Scientist: The target is a thioesterase from Coriobacteriales, possibly just one domain of it: MIEAGTKGHIEAIVTSEMTARAIGSGELEVLATPKLAALIEEAAWRSVSGALDEGQTTVGTKLELSHLAPTPTGMQLSCDTTLASVDGKRLTFSFEAHDGEGRVAEGTHERFIVDSDRFFAKASERAKG

The starting design is a 78-residue minibinder: GRLPSLSELLREVELAPGETRRYTATFTENGREHTVTFDVRRDPDAPDGAPILSYPLLPGEEVSQEALRAAMVEAARQ

In silico complex, binder last:
């Protein structure tokens, strides 16, 4: 059973491939905001995956991210998520991210519990027009 | 002093391309047994980079970070 208060953690060392320059989201060799967003989502979805029913997953529906400081390559990044509320199939997380110099991001993230096969089948039907 | 990150401690972990590997670390501290499950992967765009680690935080239990990290490193070396 999924419980509010569930926490997730992810950590990585920023590589040149994670930079805004590398992925095309900006010109500088600092951690790309979209890459940080992906890591935050990963911490969140992995934190609850073991508590879901068989055949279920979660999908991201909203992300509000304030990216407050740049992190160059070689620094450690960590992201911590907290499941702040559960409302039926809607999951609301809060998060913070830190590097070795302090807090670099904060915000909220919403995910929805879905049946994996049914959700993917509906997505595939969209591609057929 | 300052402890190196788990990503640095596990830099040499061998993973197949695109693999996410789940480990279970078990250790005893103050007469209590603790079990932590953690996932290790590399960024597919950075196959030579240090690994990315994720795990749940254990609410309501105080666990030495040194003991937790040591157990995780030992589990990943198996």
């Amino acid at each position: 059973m999924i419980e509010a208060g569930t926490k997730g953690h992810i950590e990585a060392i920023v590589t040149s491939e994670m930079t805004a320059r590398a992925i095309g989201s900006g010109e500088l060799e600092v951690l790309a905001t979209p890459k940080l967003a992906a890591l935050i989502e990963e911490a969140a979805w992995r934190s609850v995956s073991g508590a879901l029913d068989e055949g279920q997953t979660t999908v991201g529906t909203k992300l509000e991210l304030s990216h407050l400081a740049p992190t160059p390559t070689g620094m450690q990044l960590s992201c911590d998520t907290t499941l702040a509320s559960v409302d039926g199939k809607r999951l609301t997380f809060s998060f913070e991210a830190h590097d070795g110099e302090g807090r670099v991001a904060e915000g909220t993230h919403e995910r929805f519990i879905v049946d994996s096969d049914r959700f993917f089948a509906k997505a595939s039907e969209r591609a057929k027009g | 002093g300052r402890l190196p990150s788990l990503s640095e401690l596990l830099r040499e972990v061998e993973l197949a391309p695109g693999e996410t590997r789940r480990y279970t670390a078990t250790f005893t501290e103050n007469g209590r047994e603790h079990t932590v499950t953690f996932d290790v992967r590399r960024d597919p765009d950075a196959p030579d980079g240090a690994p990315i680690l994720s795990y749940p935080l254990l609410p309501g239990e105080e666990v030495s970070q040194e003991a937790l990290r040591a157990a995780m490193v030992e589990a990943a070396r198996q």

Where do they meet?

Colleague: The binder's third strand runs along the target's strand from Lys7 to Glu11, pairing backbone to backbone. Nearby, the target offers hydrophobic Ile10, Ala12, Ile13 and Leu39, and charged Lys35, Glu42 and Arg46 on a helix. All structures and outcomes here are computed, and none has been checked by experiment.

Scientist: The first round is Arg41Lys, in the binder's second strand. How does it fare?

Colleague: It ranks lower. Lysine keeps the salt bridge to the target's Glu42 and is no longer close to the like-charged Lys35, but it loses arginine's packing against Glu42. Arginine's broad, flat tip may fit there better.

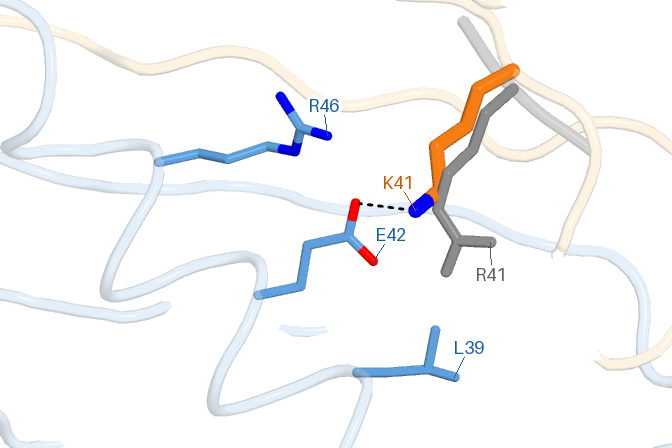
Arg41Lys near the target's Leu39, Glu42 and Arg46, with the old side chain gray, the new one orange and target residues blue. Only one of the repeated predictions is pictured each time, with dashes for its possible hydrogen bonds; only those that persist from model to model count as bonds in the text.

Scientist: What about Leu57Ala, in the third strand?

Colleague: The modelled interaction gets weaker. Leu57 lies against the target's Lys7 and His9 and forms a backbone hydrogen bond with Lys7. Alanine holds none of these reliably, and the binder's Ala50 loses touch with the target's Ile13. The larger side chain probably helps seat the strand.

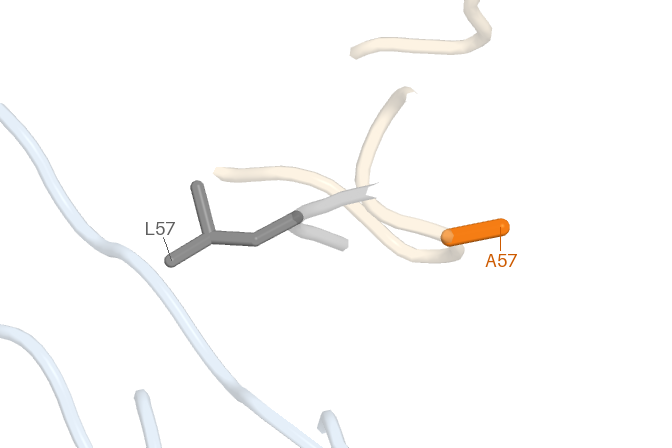
Leu57Ala, with the old binder laid onto the new pose and no target residue near enough to draw.

Scientist: And Leu57Glu?

Colleague: That is strongly disfavored by the calculation. The binder no longer has a dependable predicted placement. A glutamate near the target's Lys7 might look attractive, but both replacements suggest that this spot prefers leucine's nonpolar bulk.

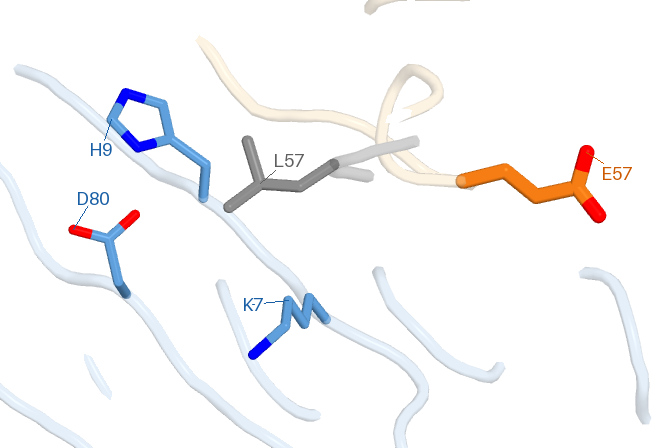
Leu57Glu laid onto the earlier design's pose, with the target's Lys7, His9 and Asp80.

Scientist: What does Pro51Arg do, in the loop before that strand?

Colleague: It is predicted to be harmful. Either residue only grazes the target around Glu11 and Ala12, but the binder's neighbors shift. Ala50 leaves the target's Ile13 and Ile52 leaves its Ala12, while the binder's Pro47 and Asp48 approach Glu17, the latter bringing like charges together. Proline's rigidity may hold this loop in shape.

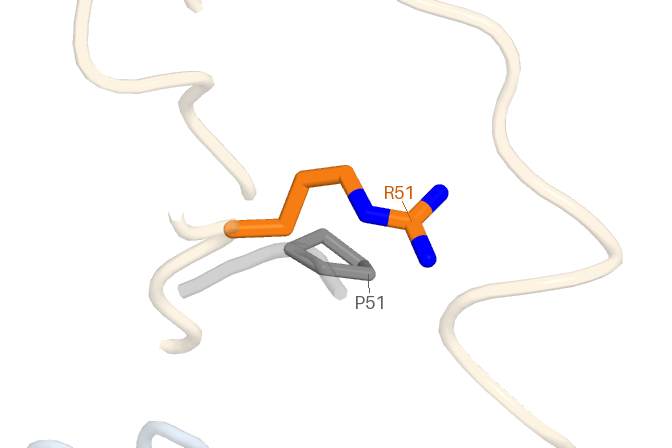
Pro51Arg, with no target residue close enough to be drawn.

Scientist: How about Leu53Glu, within the third strand?

Colleague: It ranks far lower. Leu53 pairs its backbone with the target's Glu11, whereas the variant finds no convincing way to dock. Placing one acid opposite another plausibly upsets the pairing.

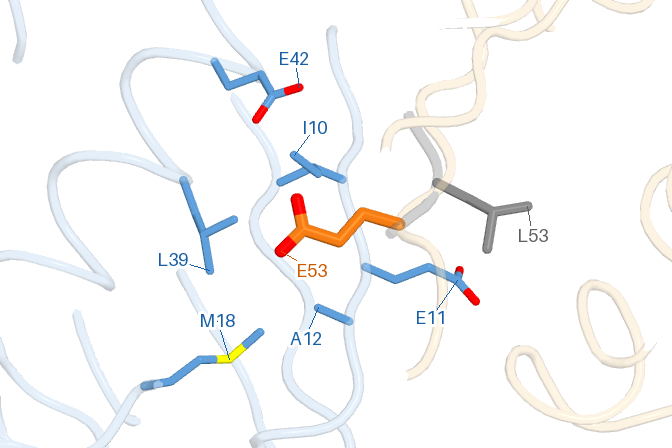
Leu53Glu laid onto the earlier design's pose, with the target's Ile10, Glu11, Ala12, Met18, Leu39 and Glu42.

Scientist: Two residues along, what happens with Tyr55Phe?

Colleague: The swap is predicted to diminish binding sharply. Tyr55 rests against the target's His9 and shares a backbone hydrogen bond with it. With phenylalanine, the binder's position becomes uncertain. Only the hydroxyl is removed, and the contacts don't explain why it should matter so much.

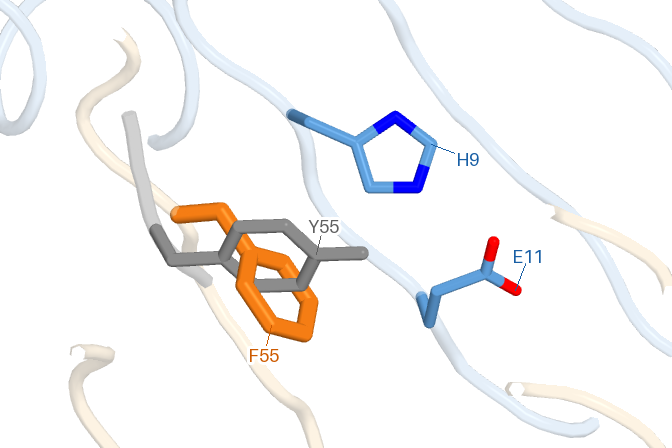
Tyr55Phe beside the target's His9 and Glu11.

Scientist: What of Asp45Trp, in the loop after the second strand?

Colleague: The calculation disfavors it. Asp45 sits against the target's Glu17, which tryptophan hardly reaches despite its size. The large ring gains no new partner in return.

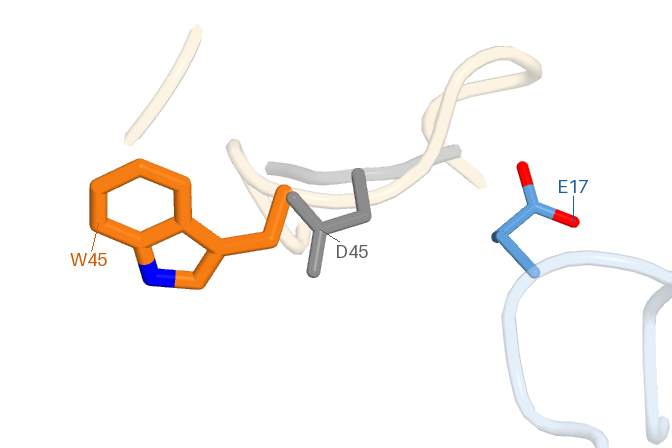
Asp45Trp beside the target's Glu17.

Scientist: Back at position 55, how does Tyr55His do?

Colleague: The modelled interaction gets much weaker. In place of tyrosine's pairing and packing with the target's His9, there is again no trustworthy arrangement. Neither a plain ring nor a smaller polar one substitutes, so tyrosine's combination of reach and polarity may be what counts.

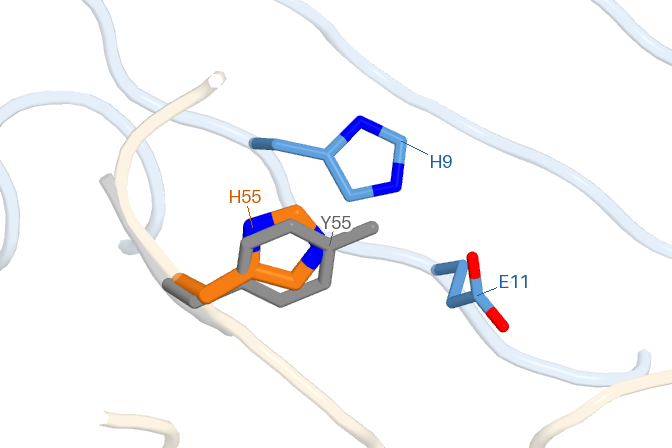
Tyr55His beside the target's His9 and Glu11.

Scientist: And Leu3Ser, near the binder's N-terminus?

Colleague: This one ranks higher and becomes the template. Neither leucine nor serine touches the target consistently. Elsewhere, the binder's Asp39 now nestles against its salt-bridge partner, the target's Arg46. Any benefit seems indirect, and the contacts don't show how it arises.

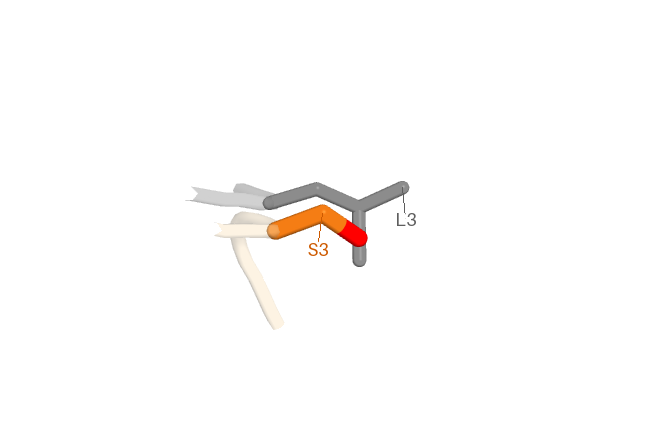
Leu3Ser, with no target residue within drawing range.

Scientist: With Ser3 in place, what does Asp45Phe do?

Colleague: It is predicted to diminish binding. Like tryptophan, phenylalanine only brushes the target's Glu17, where aspartate makes fuller contact. A small polar residue probably suits this loop better than an aromatic one, even next to another acid.

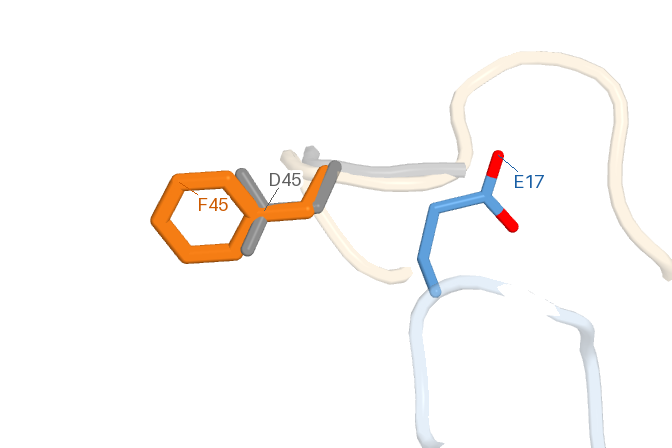
Asp45Phe beside the target's Glu17.

Scientist: How does Ile52Leu fare, in the third strand?

Colleague: It ranks below the template. Ile52 fits among the target's Ile10, Ala12, Met18 and Leu39, and leucine keeps all but Met18. The binder's Ser5 and Leu6 also lose their hydrogen bonds to the target's Gln76 and Glu11. New contacts, including a salt bridge from the binder's Asp45 to Lys35, apparently don't compensate. The two side chains are isomers, so shape is the likely difference.

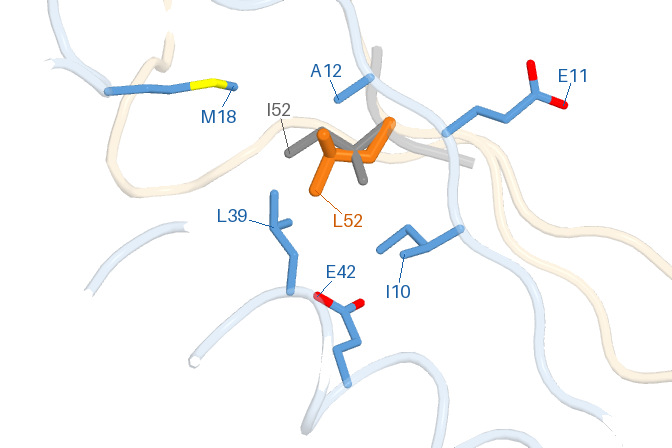
Ile52Leu among the target's Ile10, Glu11, Ala12, Met18, Leu39 and Glu42.

Scientist: And next door, Leu53Val?

Colleague: It is predicted to boost binding greatly, so it joins Ser3 in the template. Valine keeps the backbone bond to the target's Glu11 without pressing against it as leucine does. The binder's Ser7 gains contact with the target's Ala12, while Ile52 loses its contact there and Ser5 loses its hydrogen bond to Gln76. Valine branches at its beta carbon, which suits strands, so it may steady the pairing.

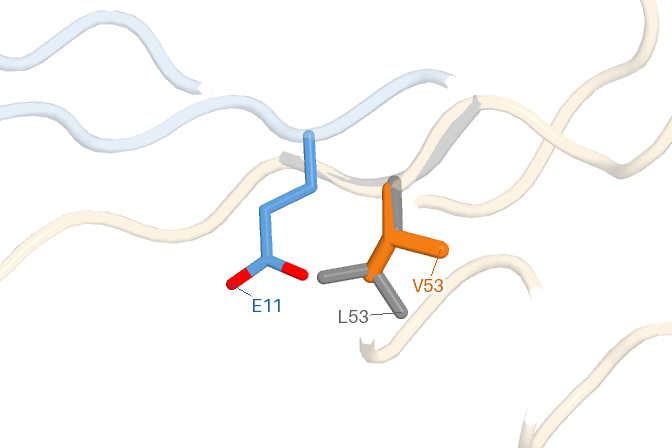
Leu53Val beside the target's Glu11.

Scientist: What about Ser7Tyr, in the binder's first helix?

Colleague: It is heavily disfavored by the calculation. Ser7 hydrogen-bonds to the backbone of the target's Glu11 and tucks against Ala12 and Ile13. Tyrosine still bonds to Glu11 and reaches Gln76, but gives up Ala12, and the binder's Leu6 loses its hold on Glu11 altogether. The ring probably keeps the helix from sitting as close.

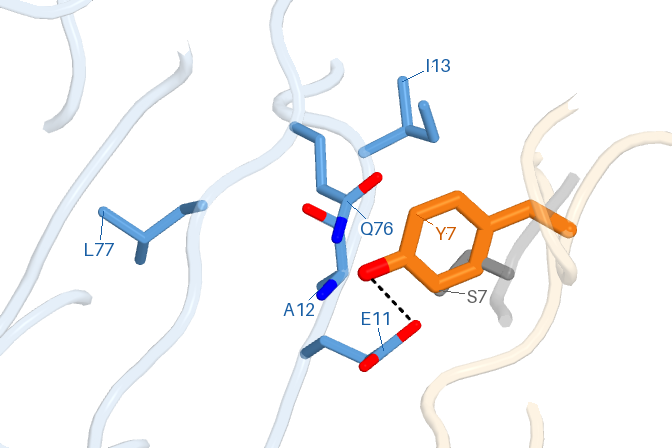
Ser7Tyr among the target's Glu11, Ala12, Ile13, Gln76 and Leu77.

Scientist: What comes of Ile52Gln?

Colleague: A much weaker modelled interaction. Glutamine keeps isoleucine's contacts with the target's Ile10 and Leu39, adds Ala12, and hydrogen-bonds to Glu42. Meanwhile the binder's Asp45 and Pro59 lose contact with the target's Glu17 and Glu3. Putting a polar amide in a hydrophobic patch likely costs more than the bond returns, and like leucine, glutamine lacks beta branching.

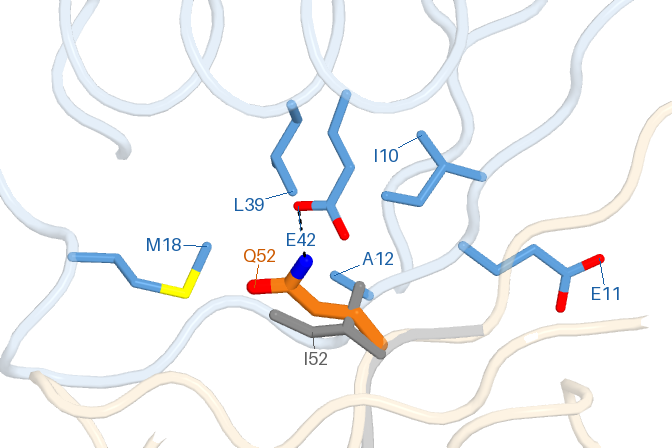
Ile52Gln among the target's Ile10, Glu11, Ala12, Met18, Leu39 and Glu42.

Scientist: And Val53Met?

Colleague: It falls far lower in the ranking. Methionine keeps the backbone bond but leans on the target's Glu11, as leucine does. The binder's Ser7 loses both its Ala12 contact and its bond to the Glu11 backbone. Leucine, glutamate and methionine are all longer than valine, which suggests that a compact, beta-branched residue fits best.

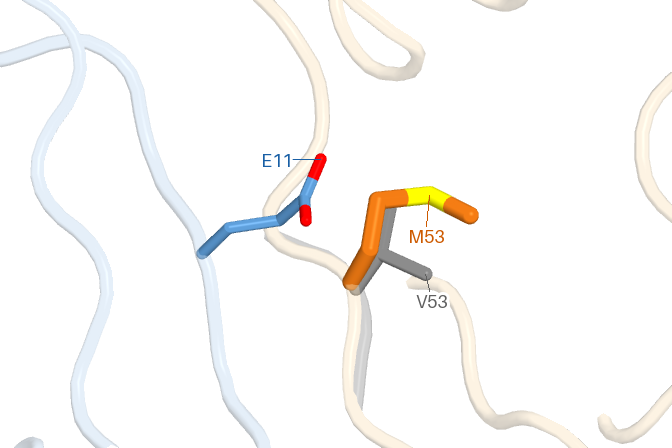
Val53Met beside the target's Glu11.

Scientist: How does Arg2Gln compare, in the N-terminal loop?

Colleague: It is predicted to be harmless but no help, so the template keeps arginine. Arg2 touches the target's Gly100 and hydrogen-bonds to its backbone, while glutamine makes no lasting contact. This peripheral link seems to contribute little.

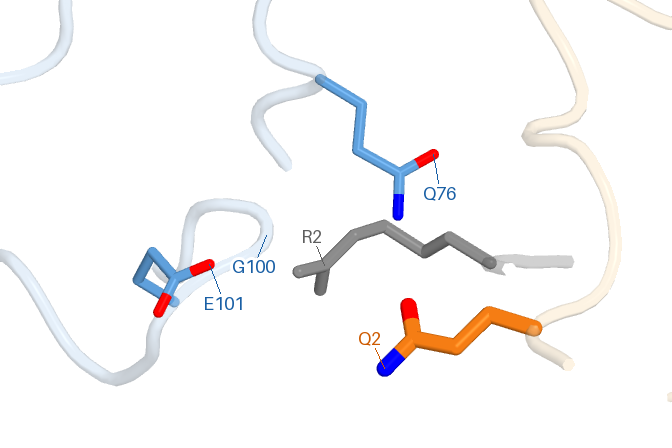
Arg2Gln near the target's Gln76, Gly100 and Glu101.

Scientist: What does Arg41Lys do on the current template?

Colleague: Once more, it is disfavored by the calculation. Both residues form the salt bridge to the target's Glu42, and lysine even avoids the like charge of Arg46, so the contacts don't explain the drop. Positive charge alone seems insufficient here.

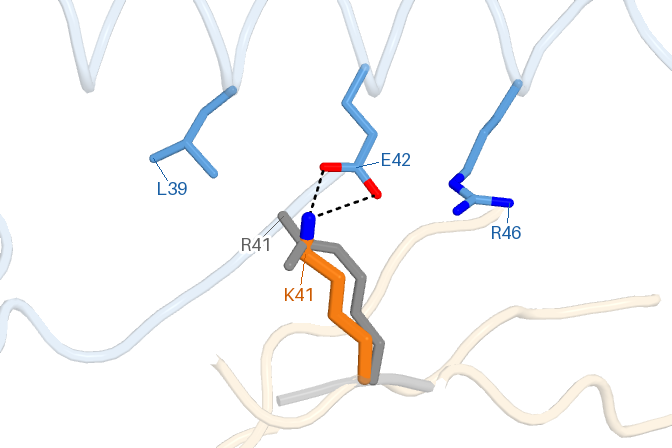
Arg41Lys near the target's Leu39, Glu42 and Arg46.

Scientist: And Pro56Ala, in the third strand?

Colleague: It is predicted to be helpful and enters the template. Both residues touch the target's Ser47, so the contact itself doesn't account for the gain. Proline restricts the backbone and lacks an amide hydrogen, and alanine may let the strand lie more naturally between the paired Tyr55 and Leu57.

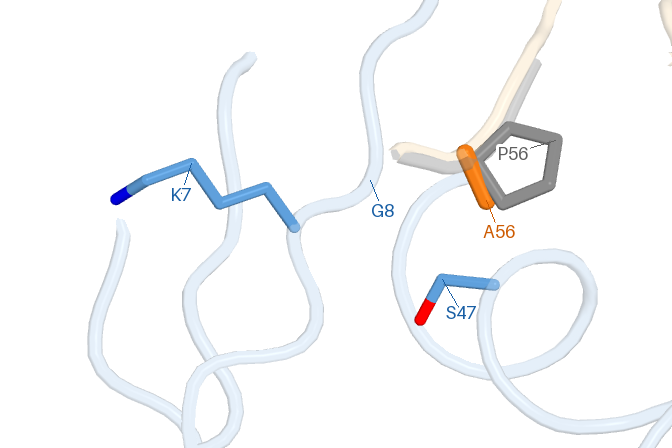
Pro56Ala near the target's Lys7, Gly8 and Ser47.

Scientist: Which design is best overall?

Colleague: The one carrying Leu3Ser + Leu53Val + Pro56Ala. It ranks far higher than the start, and its interface is predicted with confidence. Its sequence is: GRSPSLSELLREVELAPGETRRYTATFTENGREHTVTFDVRRDPDAPDGAPIVSYALLPGEEVSQEALRAAMVEAARQ

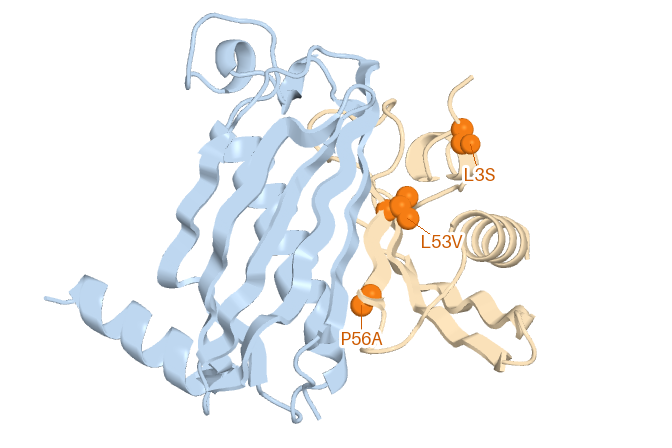
The whole final complex, with the target pale blue, the binder pale orange and the side chains that differ from the start as orange spheres.

Scientist: So what does this target want from a binder?

Colleague: The predictions favor a strand whose positions 53, 55 and 57 pair with the backbone of the target's Glu11, His9 and Lys7. They prefer compact valine at 53, tyrosine at 55 and leucine at 57, with alanine over proline at 56. Isoleucine at 52 suits the hydrophobic patch formed by the target's Ile10 and Leu39.

Around that strand, they favor a small serine at binder position 7, close to the target's Glu11 backbone, and arginine over lysine at 41, facing Glu42. The binder's Asp39 and Asp43 form salt bridges with the target's Arg46 and Lys35, though no swap tests them. Proline is preferred at 51 and serine at 3, probably for indirect reasons, while position 2 tolerates glutamine.

The calculation argues against acids at 53 or 57, long side chains at 53, a polar residue at 52, other rings at 55 and bulky aromatics at 7 or 45. Overall, it favors side chains that seem to keep the paired strand well seated over those that merely add contacts.